The target is an esterase from Ruminococcus, possibly a single domain of it.

Target sequence: MRKILHLHGIGSAGGGATASVLKKLFSDIEVISPDIPVRPLEAFAFISKLVAGNEFDFVVGTSLGGFYAMLIKGIPKFLINPAMNAPTDIENAIGLGEHDFLRPRQDGAISYTIDRSFIDELEILLKGYNSSSYDFSKETFGIFGRNDELLHNADMFREKFGEENMLTADFGHRLPVRVLKQVVYPFIEEKVNFVSFYRRKSKFIVT

Starting binder: MTKEEKLKDILKGMKYMPGQKDKEQVGFLFLDFAEFYMENGDNEEFDKAFDEFLKELKKYIEEERKKK

Computed backbone of the complex, before any changes:
């Protein structure tokens, strides 16, 4: 049974349509899709503890969840409309201040705040990522909506990770079930199977 | 490098964090510890150390905000 981590975007909650459709499309899969803490440093610490406690086969991250997924080493990751320049992307797309959650949170919270310390936390994470010598290019894949009105990171992704690690389709910021089923799911299966094959081949060659 | 040696290096970096001006270095330390924790974190000592590091990092952010 494969196990995957789903990381939701800003203002959202665990579960939801993406997690539900992934569970239906992949045979014999477990989807872990938690409520992610609002504060970025706490969020990535929480994600780190989940990764330490589980053996995930791959990660799917949406928007801000895509930014967090990007930071994880050693696991194939699929970034959907990711906030790759998170400090700027979140301030421009969402803005400072108090915002309502888009979906119910398990702790009952109905709103969250984006302030300067929130943005500073994202900047710390991004600068840490950019300073790393780790080669993310073999494990980082992107899915981009051509009509995304909030985030525009397809060109940046292409330059950093290459065209073969990404796809672009006609959708907006939110991933519709149709695109997830017809386009994203086959892409994930192709890339996950390729990474698994490569690891097995390398293991045989080394011995 | 052993797990114990790596933990010592991370905790040493944490001691210098309050005076650190460079967000890049602070970010590097956090992500380095997070990576170490992801690989080794099924340990109560590492859980406690990671939580303490996060606490110090939050203090760093608050102190940097006060300087502006």

All structures and binding effects described here come from computation, not from measurement.

What happens on changing the binder's methionine 38 to leucine? Met38, in helix 2, rests against the target's Phe44, Ser48, Val51 and Ile72.

Prediction: The swap is computed to be strongly unfavorable. The variant has no reliable binding pose, so any explanation is tentative, but branched leucine may fit poorly where flexible methionine can adapt.

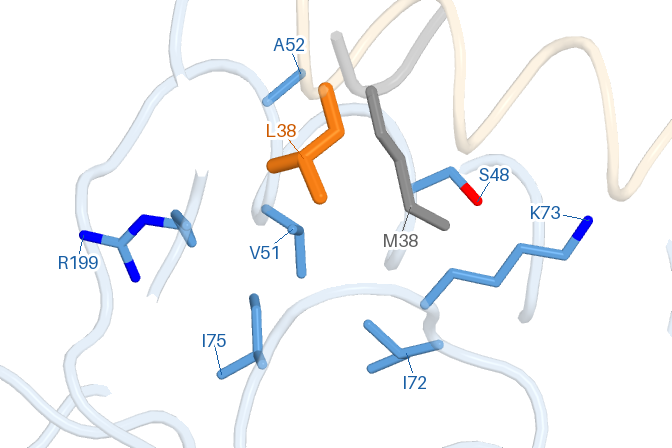
Methionine 38 to leucine, with the old side chain in gray, the new one in orange and target residues, including Ser48, Val51 and Ile72, in blue. The close-ups each come from a single predicted structure, whose polar contacts are dashed; only those that persist from model to model count as bonds in the text.

How about phenylalanine 50 to glutamine? This helix 3 ring lies against the target's Ala45, Ser48 and Lys49.

Prediction: A gain, making this variant the parent, the design that further swaps build on. Gln50 touches only Ala45, while the salt bridge to target Lys49 passes from binder Asp51 to Asp47. This partly polar patch may suit an amide better than a ring.

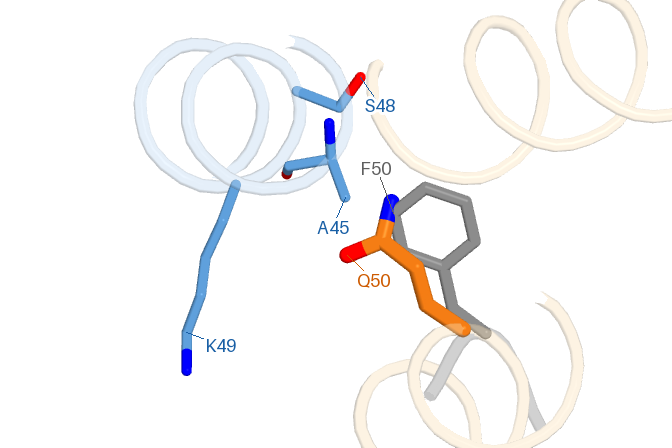
Phenylalanine 50 to glutamine, beside target Ala45, Ser48 and Lys49.

What about phenylalanine 28 to glutamine together with isoleucine 61 to tyrosine? Phe28, in helix 2, grazes the target's Gly128 and Ser131, while Ile61, in helix 3, meets its Ser117, Glu121 and Ile124.

Prediction: The pair is predicted to destabilize the complex. Gln28 hydrogen-bonds to Ser131, and Tyr61 contacts Asp120 and Ile124, but binder Tyr60 loses its contact with Ile124. The new ring may displace its neighbor, though neither swap is isolated.

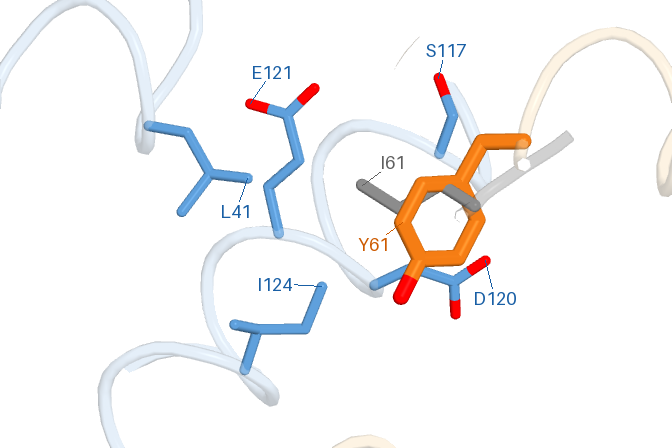
Isoleucine 61 to tyrosine, among target Ser117, Asp120, Glu121 and Ile124.

What does leucine 57 to tryptophan do? Leu57, in helix 3, makes a hydrophobic contact with the target's Leu41.

Prediction: A large loss, with no dependable pose for the binder. The indole ring is probably too bulky for the space leucine fills.

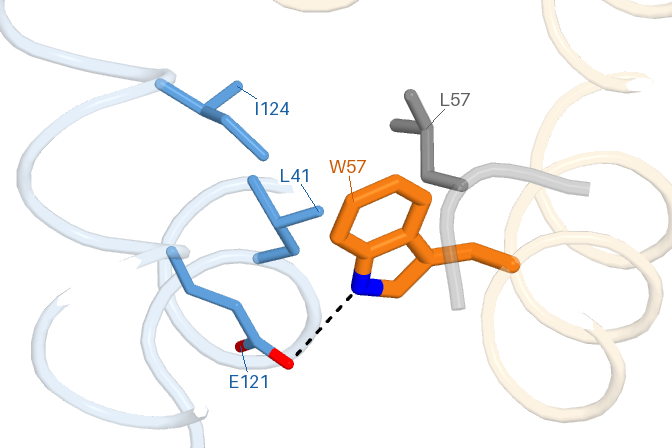
Leucine 57 to tryptophan, near target Leu41, Glu121 and Ile124.

What follows from lysine 23 to proline? Lys23, in helix 2, forms salt bridges with the target's Asp120 and Glu123 and leans on Ile124.

Prediction: The predicted effect is sharply negative. Pro23 touches only target Lys127. Losing the positive charge beside two acids is the likely cause, and proline may also disturb the helix.

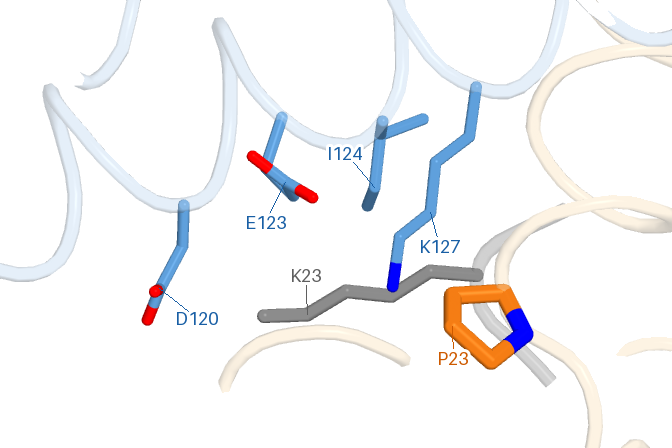
Lysine 23 to proline, with target Asp120, Glu123, Ile124 and Lys127.

How does tyrosine 37 to valine fare? The helix 2 tyrosine sits against the target's Ser48 and Lys49.

Prediction: Essentially no change, so the parent stays. Val37 only brushes Ser48 and Ala52, suggesting that the ring's contacts contribute little.

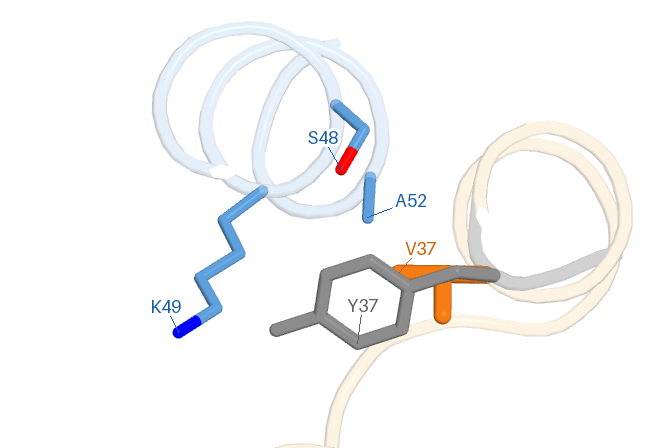
Tyrosine 37 to valine, opposite target Ser48, Lys49 and Ala52.

What if phenylalanine 30 to isoleucine accompanies leucine 31 to tryptophan? Both are in helix 2, Phe30 against the target's Leu41, Phe44 and Leu125, and Leu31 against its Phe44, Gly128 and Tyr129.

Prediction: Together they are computed to be highly unfavorable, and no trustworthy pose emerges. Shrinking one side chain and enlarging the next may spoil the hydrophobic fit around Phe44, though either could be responsible.

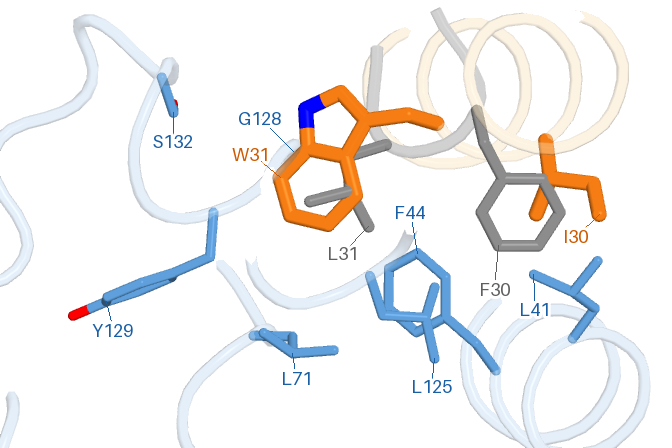
Phenylalanine 30 to isoleucine and leucine 31 to tryptophan, around target Leu41, Phe44, Leu125 and Tyr129.

And aspartate 22 to threonine combined with tyrosine 37 to valine? Asp22 is in a binder loop without lasting target contact, while Tyr37 meets the target's Ser48 and Lys49.

Prediction: This combination is predicted to stabilize the complex, and both swaps enter the parent. Thr22 also stays clear of the target, and Val37 skims Ser48, Lys49 and Ala52. Since valine alone was neutral, the gain seems to need Thr22, alone or in partnership, but the contacts do not show why.

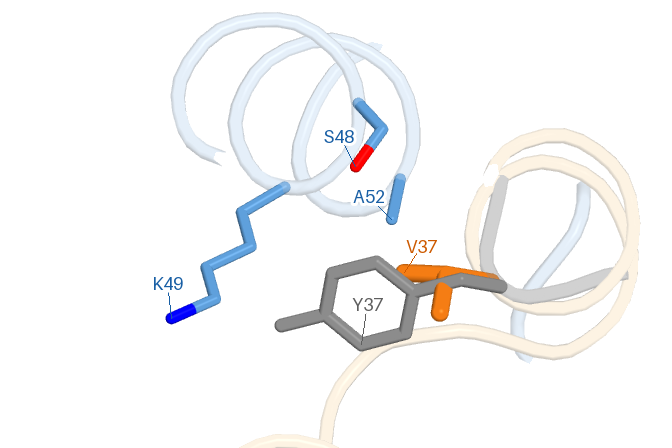
Tyrosine 37 to valine, facing target Ser48, Lys49 and Ala52.

What comes of methionine 38 to glutamine plus glutamate 39 to serine? Met38 touches the target's Phe44, Ser48, Val51 and Ile72, whereas its helix neighbor Glu39 has no consistent partner there.

Prediction: About even, and neither swap is kept. Gln38 gives up Phe44 and Ile72 but retains Val51 and hydrogen-bonds to Ser48, while Ser39 makes no stable contact. Given the leucine result, a long, flexible side chain may matter more here than hydrophobicity alone.

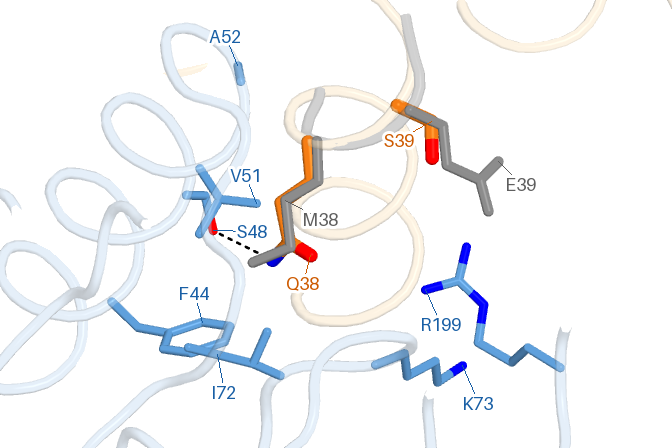
Methionine 38 to glutamine and glutamate 39 to serine, near target Phe44, Ser48, Val51 and Ile72.

What is the effect of lysine 23 to leucine? The lysine pairs with the target's Asp120 and Glu123 and also contacts Ile124.

Prediction: The complex is predicted to be greatly destabilized. Leu23 keeps Ile124 but cannot form salt bridges, and binder Tyr60 slips off Ile124. Leucine suits helices, so the missing charge is the simplest explanation shared with proline.

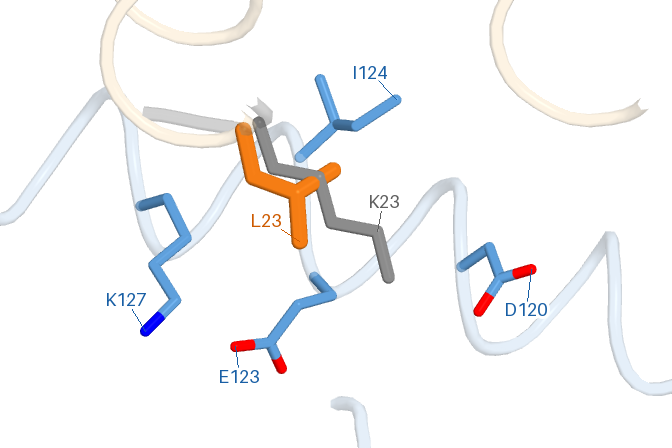
Lysine 23 to leucine, near target Asp120, Glu123 and Ile124.

How do phenylalanine 28 to lysine and phenylalanine 36 to leucine work together? In helix 2, Phe28 lightly touches the target's Gly128 and Ser131, and Phe36 has no persistent target contact.

Prediction: The computed effect is positive, and both are carried forward. Neither position changes its contacts, but binder Lys23, Glu24 and Val37 gain packing against target Asp120, Lys127 and Ser48, respectively. The helix may settle more closely, though neither swap can be credited separately.

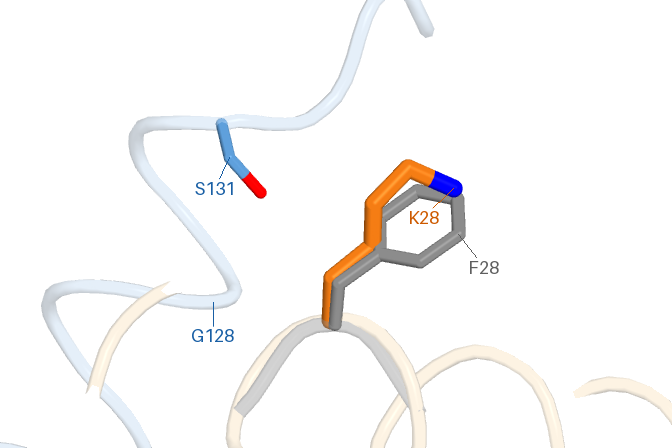
Phenylalanine 28 to lysine, beside target Gly128 and Ser131.

What about lysine 28 to glutamine? The binder's Lys28 only just reaches target Gly128 and Ser131.

Prediction: No appreciable difference, so lysine remains. Gln28 hydrogen-bonds to Ser131 while binder Glu24 loses its packing on target Lys127, and the two may cancel. This tolerance hints that Tyr61 caused the loss in the earlier Gln28 variant, albeit on a different parent.

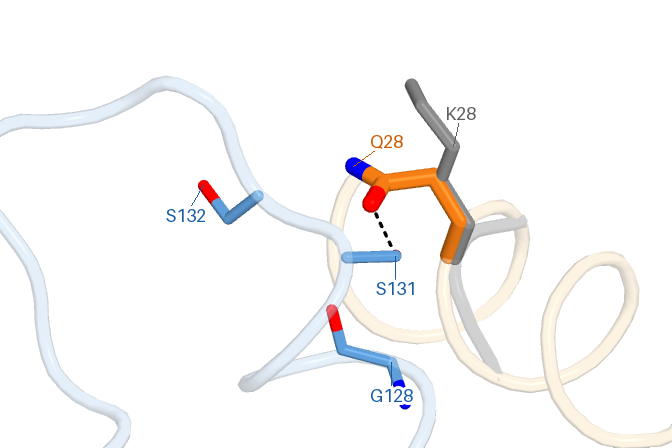
Lysine 28 to glutamine, with target Gly128, Ser131 and Ser132.

Where does glutamate 35 to aspartate lead? Glu35, in helix 2, forms a salt bridge with the target's Lys73.

Prediction: The swap is computed to be neutral and is not adopted. Asp35 preserves the bridge, although binder Met38 loses contact with target Ile72. Either length of acid apparently reaches the flexible lysine.

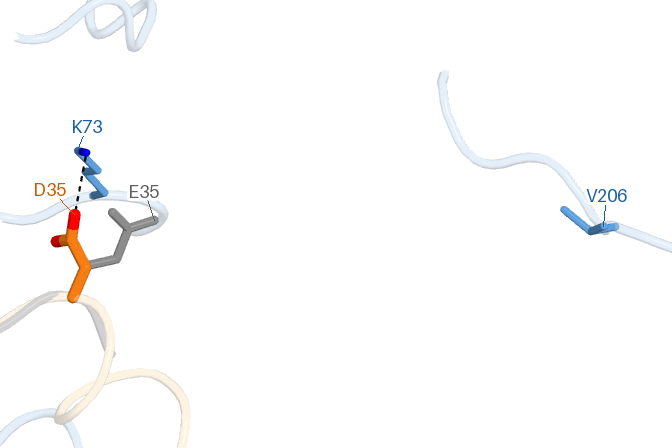
Glutamate 35 to aspartate, next to target Lys73.

What happens with glutamine 50 to phenylalanine, the starting residue? In the current parent, Gln50 hydrogen-bonds to the target's Ser48 and the backbone of Ala45, and lies against Ala45 and Lys49.

Prediction: The reversal is computed to be unfavorable. Phe50 touches only Ala45 and cannot make those hydrogen bonds, although binder Asp51 regains its bridge to Lys49. Both directions of this swap thus suggest that the patch prefers the polar amide.

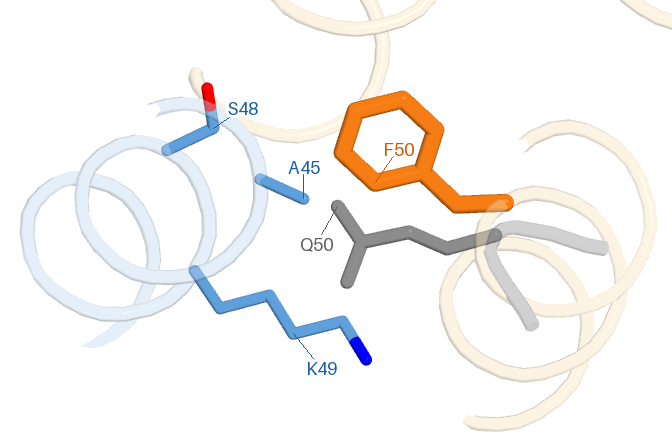
Glutamine 50 to phenylalanine, against target Ala45, Ser48 and Lys49.

How does lysine 23 to proline fare alongside aspartate 47 to leucine? Lys23 bridges the target's Asp120 and Glu123 and contacts Ile124, while Asp47, in helix 3, grazes its Lys49.

Prediction: A loss, leaving the parent in place. Leu47 rests on Lys49, and binder Glu24 and Asp51 gain salt bridges to target Lys127 and Lys49. However, Pro23 only skims Ile124 and Lys127, and binder Gln50 loses its bond to the Ala45 backbone. Removing Lys23 is again the probable cause, though it is not isolated here.

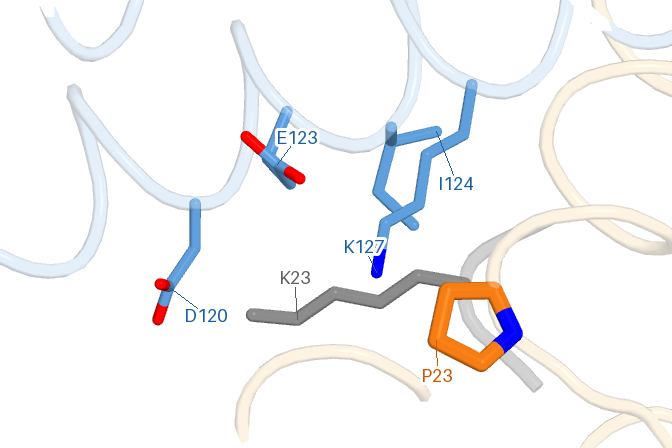
Lysine 23 to proline, alongside target Asp120, Glu123, Ile124 and Lys127.

The best design overall carries Thr22, Lys28, Leu36, Val37 and Gln50. It is predicted to bind far better than the start, with a confidently modelled interface.

Final binder: MTKEEKLKDILKGMKYMPGQKTKEQVGKLFLDFAELVMENGDNEEFDKAQDEFLKELKKYIEEERKKK

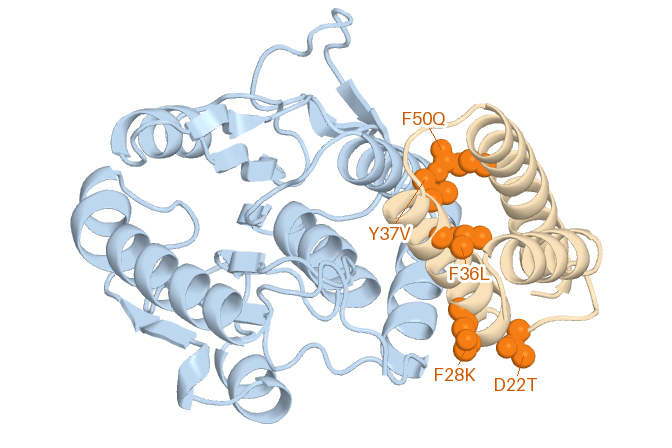
The whole final complex, with the target in pale blue, the binder in pale orange and side chains that differ from the start as orange spheres.

Against this target, the predictions favor a fitted hydrophobic center with polar partners around it. Binder Phe30, Leu31 and Ala34 cover target Phe44, Leu54 and Leu57 meet Leu41, and Tyr60 and Ile61 meet Ile124. Position 38 appears to want a long, flexible side chain such as methionine.

Around that center, the predictions favor lysine at 23 for the target's Asp120 and Glu123, and glutamine at 50 for its Ser48 and Ala45 backbone. Either acid at 35 serves target Lys73, while positions 28 and 37 are more forgiving. The swaps to avoid, on these computed results, are removing the charge at 23, leucine at 38, phenylalanine at 50 and tryptophan at 57. Reshaping 30 and 31 together or placing a ring at 61 also looks risky, on evidence from paired swaps only.